# Mutating a minibinder against a Parabacteroides HTH protein

The target is an HTH crp-type domain-containing protein from Parabacteroides.

Target sequence: MKAVKIIENESVALDYLGNAFIKIPRSIIDRLNSVRLVERQMARLHLCLFGLCYHTDGYVMLDNRKVYCRRGEYVGTQRRLAEVAGINPGSLSRLIDKMVKLQLISVTHIPGGSRIWVKGYAAFTWIQESKETQKNASNTNASAQMAEAERNMGGRSMQNPTNQPN

Starting binder sequence: SKKSEKKKLKKAKKRLRKMAKIVREMIDILGRVMATGANPPGSPQYQYVKETYDFLKELLAFIEEEINS

Here is the predicted structure of the unmutated complex.
Amino acid sequence: MKAVKIIENESVALDYLGNAFIKIPRSIIDRLNSVRLVERQMARLHLCLFGLCYHTDGYVMLDNRKVYCRRGEYVGTQRRLAEVAGINPGSLSRLIDKMVKLQLISVTHIPGGSRIWVKGYAAFTWIQESKETQKNASNTNASAQMAEAERNMGGRSMQNPTNQPN
Amino acid sequence: SKKSEKKKLKKAKKRLRKMAKIVREMIDILGRVMATGANPPGSPQYQYVKETYDFLKELLAFIEEEINS
Repeated sequence: MKAVKIIENESVALDYLGNAFIKIPRSIIDRLNSVRLVERQMARLHLCLFGLCYHTDGYVMLDNRKVYCRRGEYVGTQRRLAEVAGINPGSLSRLIDKMVKLQLISVTHIPGGSRIWVKGYAAFTWIQESKETQKNASNTNASAQMAEAERNMGGRSMQNPTNQPN
Repeated sequence: SKKSEKKKLKKAKKRLRKMAKIVREMIDILGRVMATGANPPGSPQYQYVKETYDFLKELLAFIEEEINS
């Protein structure tokens, strides 16, 4: 019976999915698949920034100073960022400039490093929380859809409740 | 036909190798993020990255098994 088999297959899929979801922006995956080296390097850097951003406002020690780091920001050196992303430091500034022009990030230079705001970070995590707790947002554009799928439903430890300001 | 089936299998394995490459890149990046110590173990941010990393490693093992079958 096709109907019974379909129901059983859905149950298996739900068991496989469990409580964990892959939260990787689609544009990053698309660029990792690009034939162009610069696109792939931007994708590595972009994913790296999403993983390094503070999920909750806090502080970073930079040259023995406490520096504010807000949710969705990376505060640190670009050299350190290149090391984490596995990108030649000599090409990092050009990649950063390209990402700024594409409006993926904003960069502010500060003593001892850079402050990088990762655009879409809050929408990515906020939308997940909002969409899973509210139903009125049926907007289905790809970026909102990925954010909705990554949600802030409270079932994951990285959900927005931990991003409440102090 | 046998030739047609072999060609389809070769194409499928080529696509799986491409997927494996992308998955390996994501694993490398997330592993590097965890190694920075920017989000200590037990924090929500670390938990999210680690769960994604662990899933991708399992996915890679599945893909590589299919490539070599």

All structures and binding outcomes here are computational predictions, not measurements.

## 1. E25Q

Our template, the best design so far, is initially the starting binder. Its E25, in helix 1, rests against target L32. Does binding survive E25Q intact?

Yes, predicted binding is about the same, and the template stays. The pose shifts, but glutamine still meets L32, suggesting that this contact needs no charge.

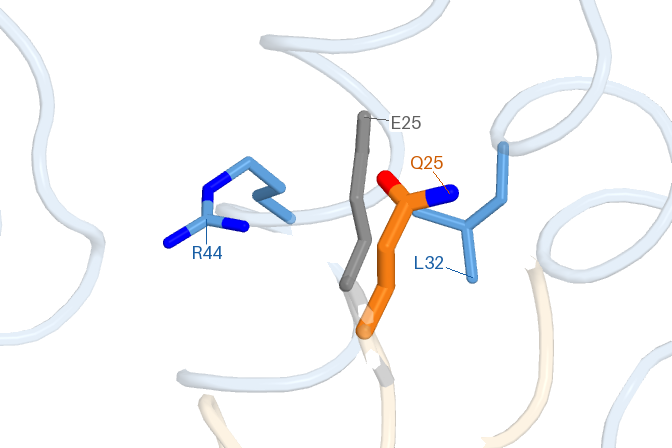
E25Q, with the old side chain in gray, the new in orange, and target L32 and R44 in blue. Each close-up shows one of several predicted models, with close polar atoms joined by dashes; some don't hold up in repeat predictions, and the text doesn't count them.

## 2. V33I

Binder V33, in helix 1, nestles against target C48, G51 and L52. What's V33I likely to do to binding?

Likely diminish it, so valine stays. No reliable pose emerges, but an extra carbon may crowd a close fit against the target helix.

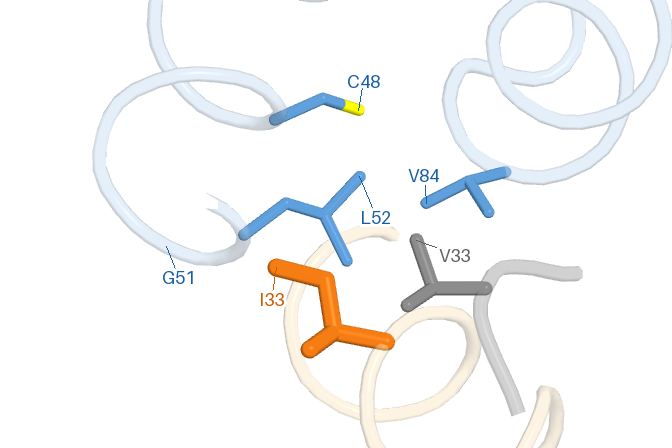
V33I beside target C48, G51, L52 and V84.

## 3. Y48N

In helix 2, binder Y48 lies against target K23 and hydrogen-bonds to its backbone. What does Y48N do to binding?

It weakens predicted binding and is set aside. The variant's placement is uncertain, though asparagine may be too short to reach the target.

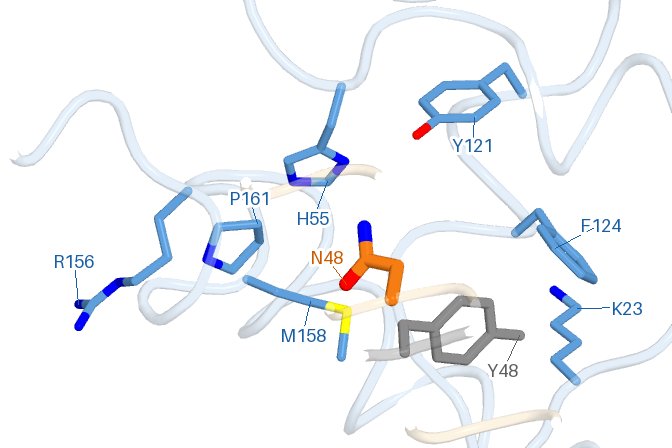
Y48N with target K23, H55, Y121 and F124.

## 4. I29V

Binder I29, in helix 1, presses against target R44, L47 and C48. Does binding survive I29V intact?

Yes, and it is predicted to improve, so I29V enters the template. Valine keeps the same partners in a shifted pose. Its smaller size may let the helix settle more comfortably.

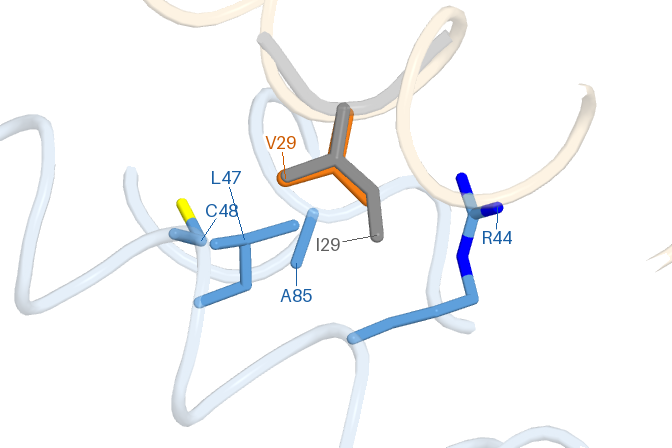
I29V among target R44, L47, C48 and A85.

## 5. I22T

Earlier in helix 1, binder I22 contacts target L32 and N33. What's I22T likely to do to binding?

Likely diminish it, and isoleucine stays. Threonine still touches L32 and hydrogen-bonds to N33, but the pose moves and binder N39 loses its hydrogen bond to the target's G51 backbone. The new bond apparently cannot repay that loss and the reduced nonpolar surface.

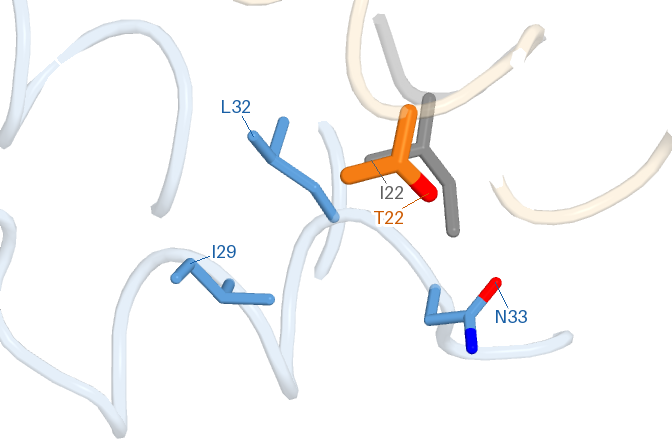
I22T near target I29, L32 and N33.

## 6. V29S

Back at binder position 29, valine sits against target R44, L47 and C48. What does V29S do to binding?

It sharply weakens predicted binding, leaving no dependable pose, and valine remains. Since valine also beats isoleucine, the site seems to want modest hydrophobic bulk, which small, polar serine cannot supply.

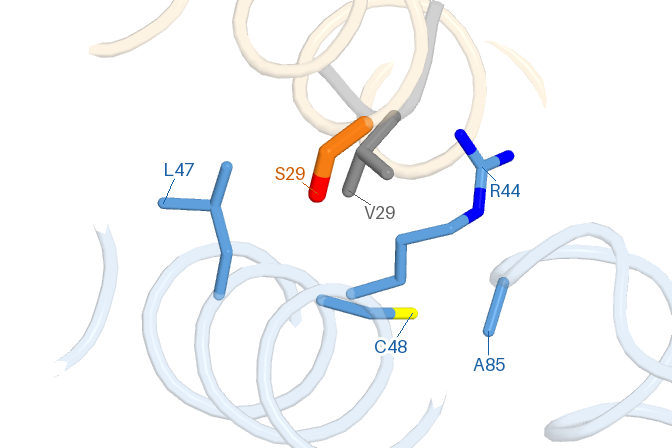
V29S laid onto the template's pose, with target R44, L47 and C48.

## 7. R32T

Binder R32, in helix 1, touches target V84 and hydrogen-bonds to the target's E83 backbone, but lies near another positive charge, target R44. Does binding survive R32T intact?

No, it is predicted to weaken greatly, so arginine stays. Threonine keeps only V84. As the pose shifts, binder I22 gains target I29, but binder T52 and L56 leave target I24, and binder N39 loses its bond to target G51. Arginine's reach and hydrogen bond probably outweigh the repulsion.

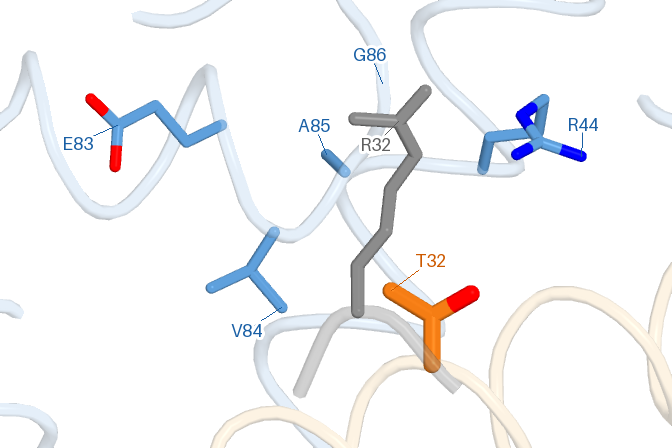
R32T with target R44, E83 and V84.

## 8. V49M

Binder V49, in helix 2, lies against target G51. What's V49M likely to do to binding?

Likely diminish it severely, so the template keeps valine. The variant cannot be placed reliably. Glycine lets neighbors approach the backbone closely, which may leave no room for the longer methionine.

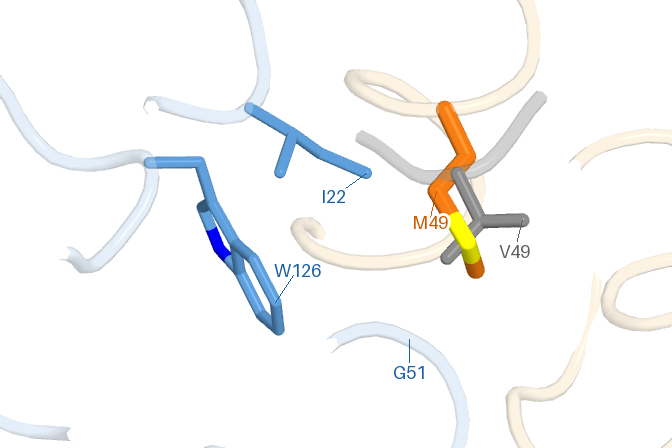
V49M near target I22, G51 and W126.

## 9. A38L

In the loop between the binder's helices, A38 just grazes target L52 and Y54. What does A38L do to binding?

It strengthens predicted binding and joins the template. Leucine brushes the same residues plus target Y74, while binder Q45 replaces N39 in hydrogen-bonding to the target's G51 backbone. These light contacts do not clearly explain the gain.

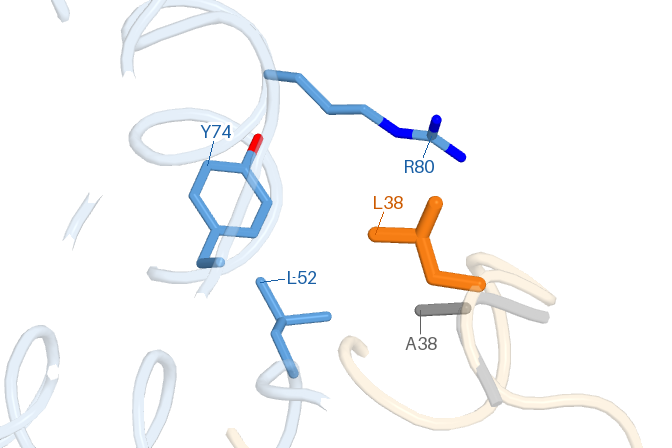
A38L beside target L52, Y74 and R80.

## 10. Y48N

In this template, binder Y48 still bonds to the target's K23 backbone but leans on target W126 and I127. Does binding survive Y48N intact here?

No, predicted binding weakens again, and the template stands. Asparagine retains only W126. In the altered pose, binder Q45 trades target Y121 for H55, while binder T36 and T52 lose target L52 and I24, respectively. Short reach is again a plausible cause.

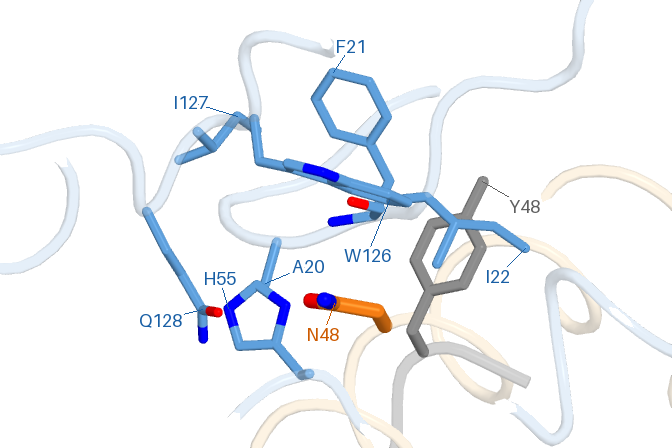
Y48N with target H55, W126 and I127.

## 11. Y48K

Take the same binder tyrosine, with its target partners K23, W126 and I127. What's Y48K likely to do to binding?

Likely enhance it, and lysine is carried forward. It lies against target H55 and W126 without the K23 bond, so length may matter more than that bond.

The pose also changes, bringing binder Q45, L56 and F62 against target Y54, I22 and Y16, respectively. These gains may help, although binder T36 leaves target L52 and Q45 gives up bonds to the target backbone at F50 and G51.

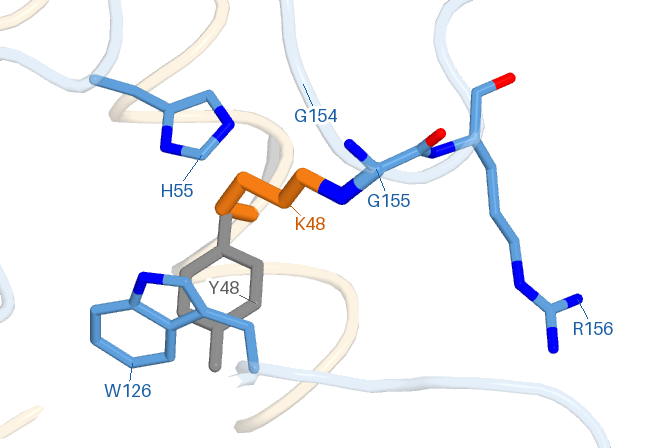
Y48K with the old binder laid onto the new pose, beside target H55 and W126.

## 12. P44Y

Early in helix 2, binder P44 touches target H55. What does P44Y do to binding?

Nothing notable; predicted binding holds steady, and proline stays. Tyrosine keeps H55 in a shifted pose. Binder L38 exchanges target R80 for Y54 and Y74, and binder T36 regains target L52, but binder Q45 and K48 lose target Y54 and H55, respectively. The changes may simply cancel.

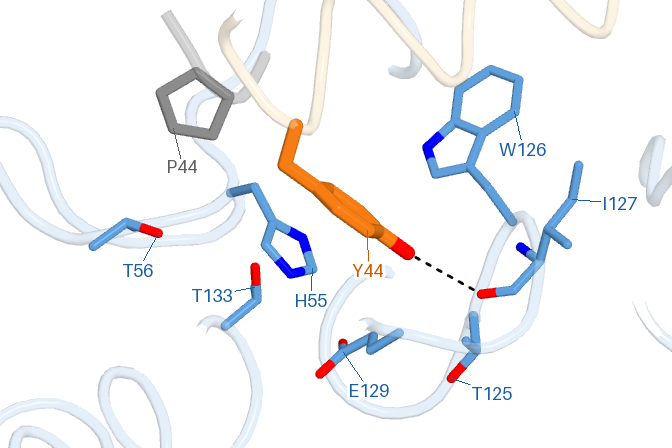
P44Y near target H55, T56 and W126.

## 13. T36S

Binder T36, late in helix 1, touches target V84 and hydrogen-bonds through its own backbone to target R80. Does binding survive T36S intact?

Yes, and the prediction improves, so the template takes serine. Both contacts persist, and distant binder F62 picks up target K2. Threonine's methyl group seems dispensable, though the local contacts do not show why removing it helps.

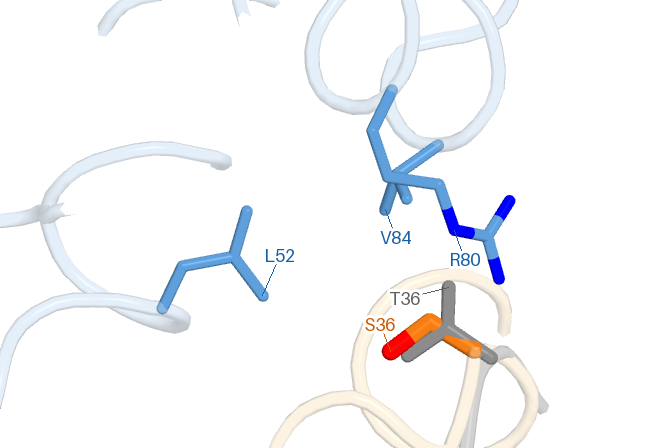
T36S beside target L52, R80 and V84.

## 14. Q45V

Binder Q45, in helix 2, rests on target Y54 and hydrogen-bonds to the target's H55 backbone. What's Q45V likely to do to binding?

Likely diminish it, so glutamine remains. Valine touches H55, but its side chain cannot hydrogen-bond, which probably contributes. Binder N39, K48 and F62 also lose their respective contacts with target L52, H55 and K2, and binder K21 approaches the like-charged target R40.

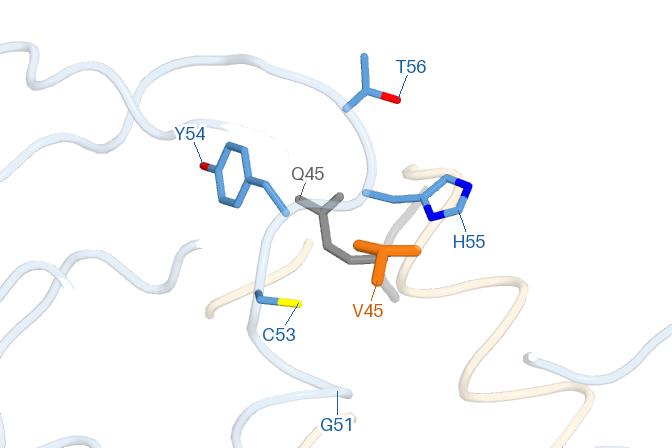
Q45V with target C53, Y54 and H55.

## 15. R32Y

Return to binder R32, near target R44 and engaged with target E83 and V84. What does R32Y do to binding?

It greatly weakens predicted binding and is dropped. There is no trustworthy pose to inspect, but a rigid ring seems no more able than threonine to replace arginine's long, flexible hydrogen-bond donor.

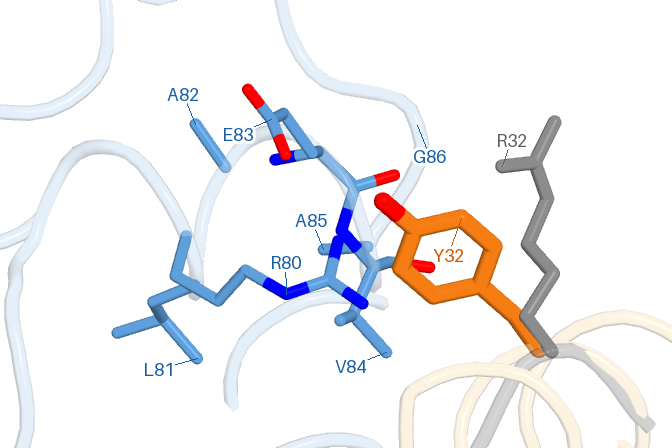
R32Y laid onto the template's pose, with target R80, E83 and V84.

## 16. F55K

Binder F55, in helix 2, covers target L14, Y16, I22 and I127. Does binding survive F55K intact?

Yes, it is predicted to stay about level, and the template is unchanged. Lysine keeps I22 and I127, perhaps through its hydrocarbon stem. The pose shifts, and binder T52 and F62 lose target I22 and K2, respectively. The contacts do not explain why these losses cost so little.

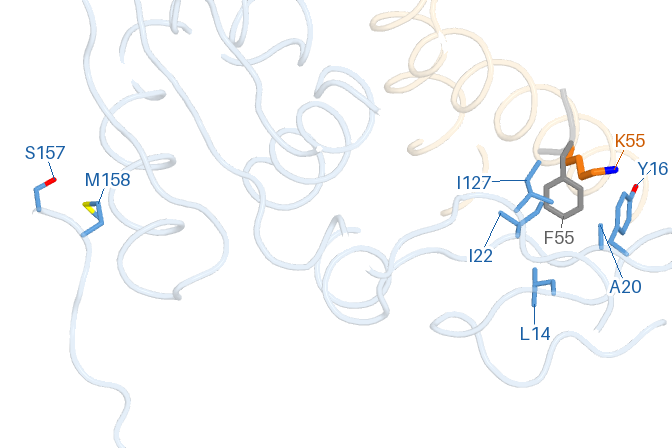
F55K among target L14, Y16, I22 and I127.

## 17. N39E

In the binder's loop, N39 hydrogen-bonds to the backbone of target L52. What's N39E likely to do to binding?

Likely diminish it, so asparagine stays. Glutamate only skims target L52, C53 and Y54, perhaps because it cannot donate a hydrogen bond. Binder Q45 gains bonds to the target backbone at F50, G51 and C53 but leaves Y54, and binder P44 loses target H55.

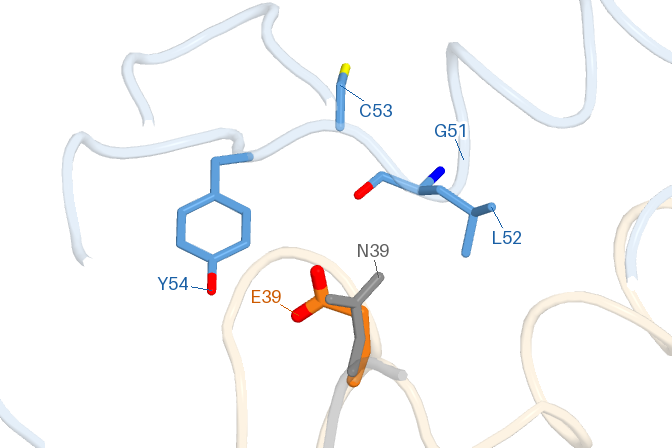
N39E beside target G51, L52, C53 and Y54.

## What this target wants from a binder

The best design carries I29V, T36S, A38L and Y48K. It ranks far above the start in predicted binding, and its interface is modeled with confidence.

Final binder sequence: SKKSEKKKLKKAKKRLRKMAKIVREMIDVLGRVMASGLNPPGSPQYQKVKETYDFLKELLAFIEEEINS

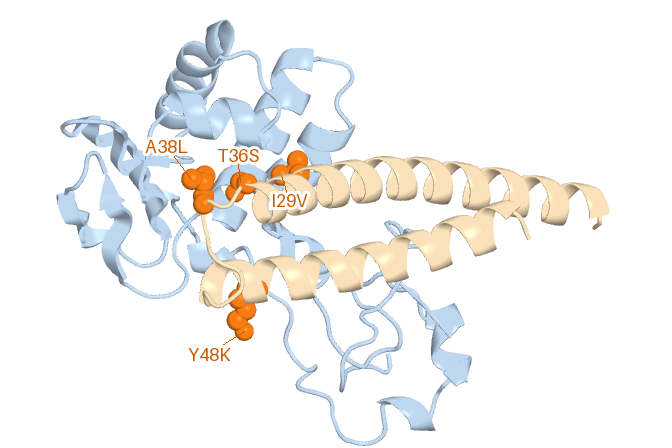
The final complex, with the target pale blue, the binder pale orange, and side chains that differ from the start as orange spheres.

On binder helix 1, the predictions favor a closely fitted hydrophobic face against the target's helices: isoleucine at 22 and valines at 29 and 33, alongside the untested M26 and L30. They also favor arginine at 32, reaching the target's E83 backbone, and serine at 36.

In the loop and helix 2, they favor leucine at 38, amides at 39 and 45 that bond to the target backbone, lysine at 48 against target H55 and W126, and compact valine at 49. Binder positions 25, 44 and 55 each tolerate the one replacement tried.

The predictions argue against enlarging the valines, putting small polar residues at 22, 29 or 48, and giving up the side-chain hydrogen-bond donors at 32, 39 and 45.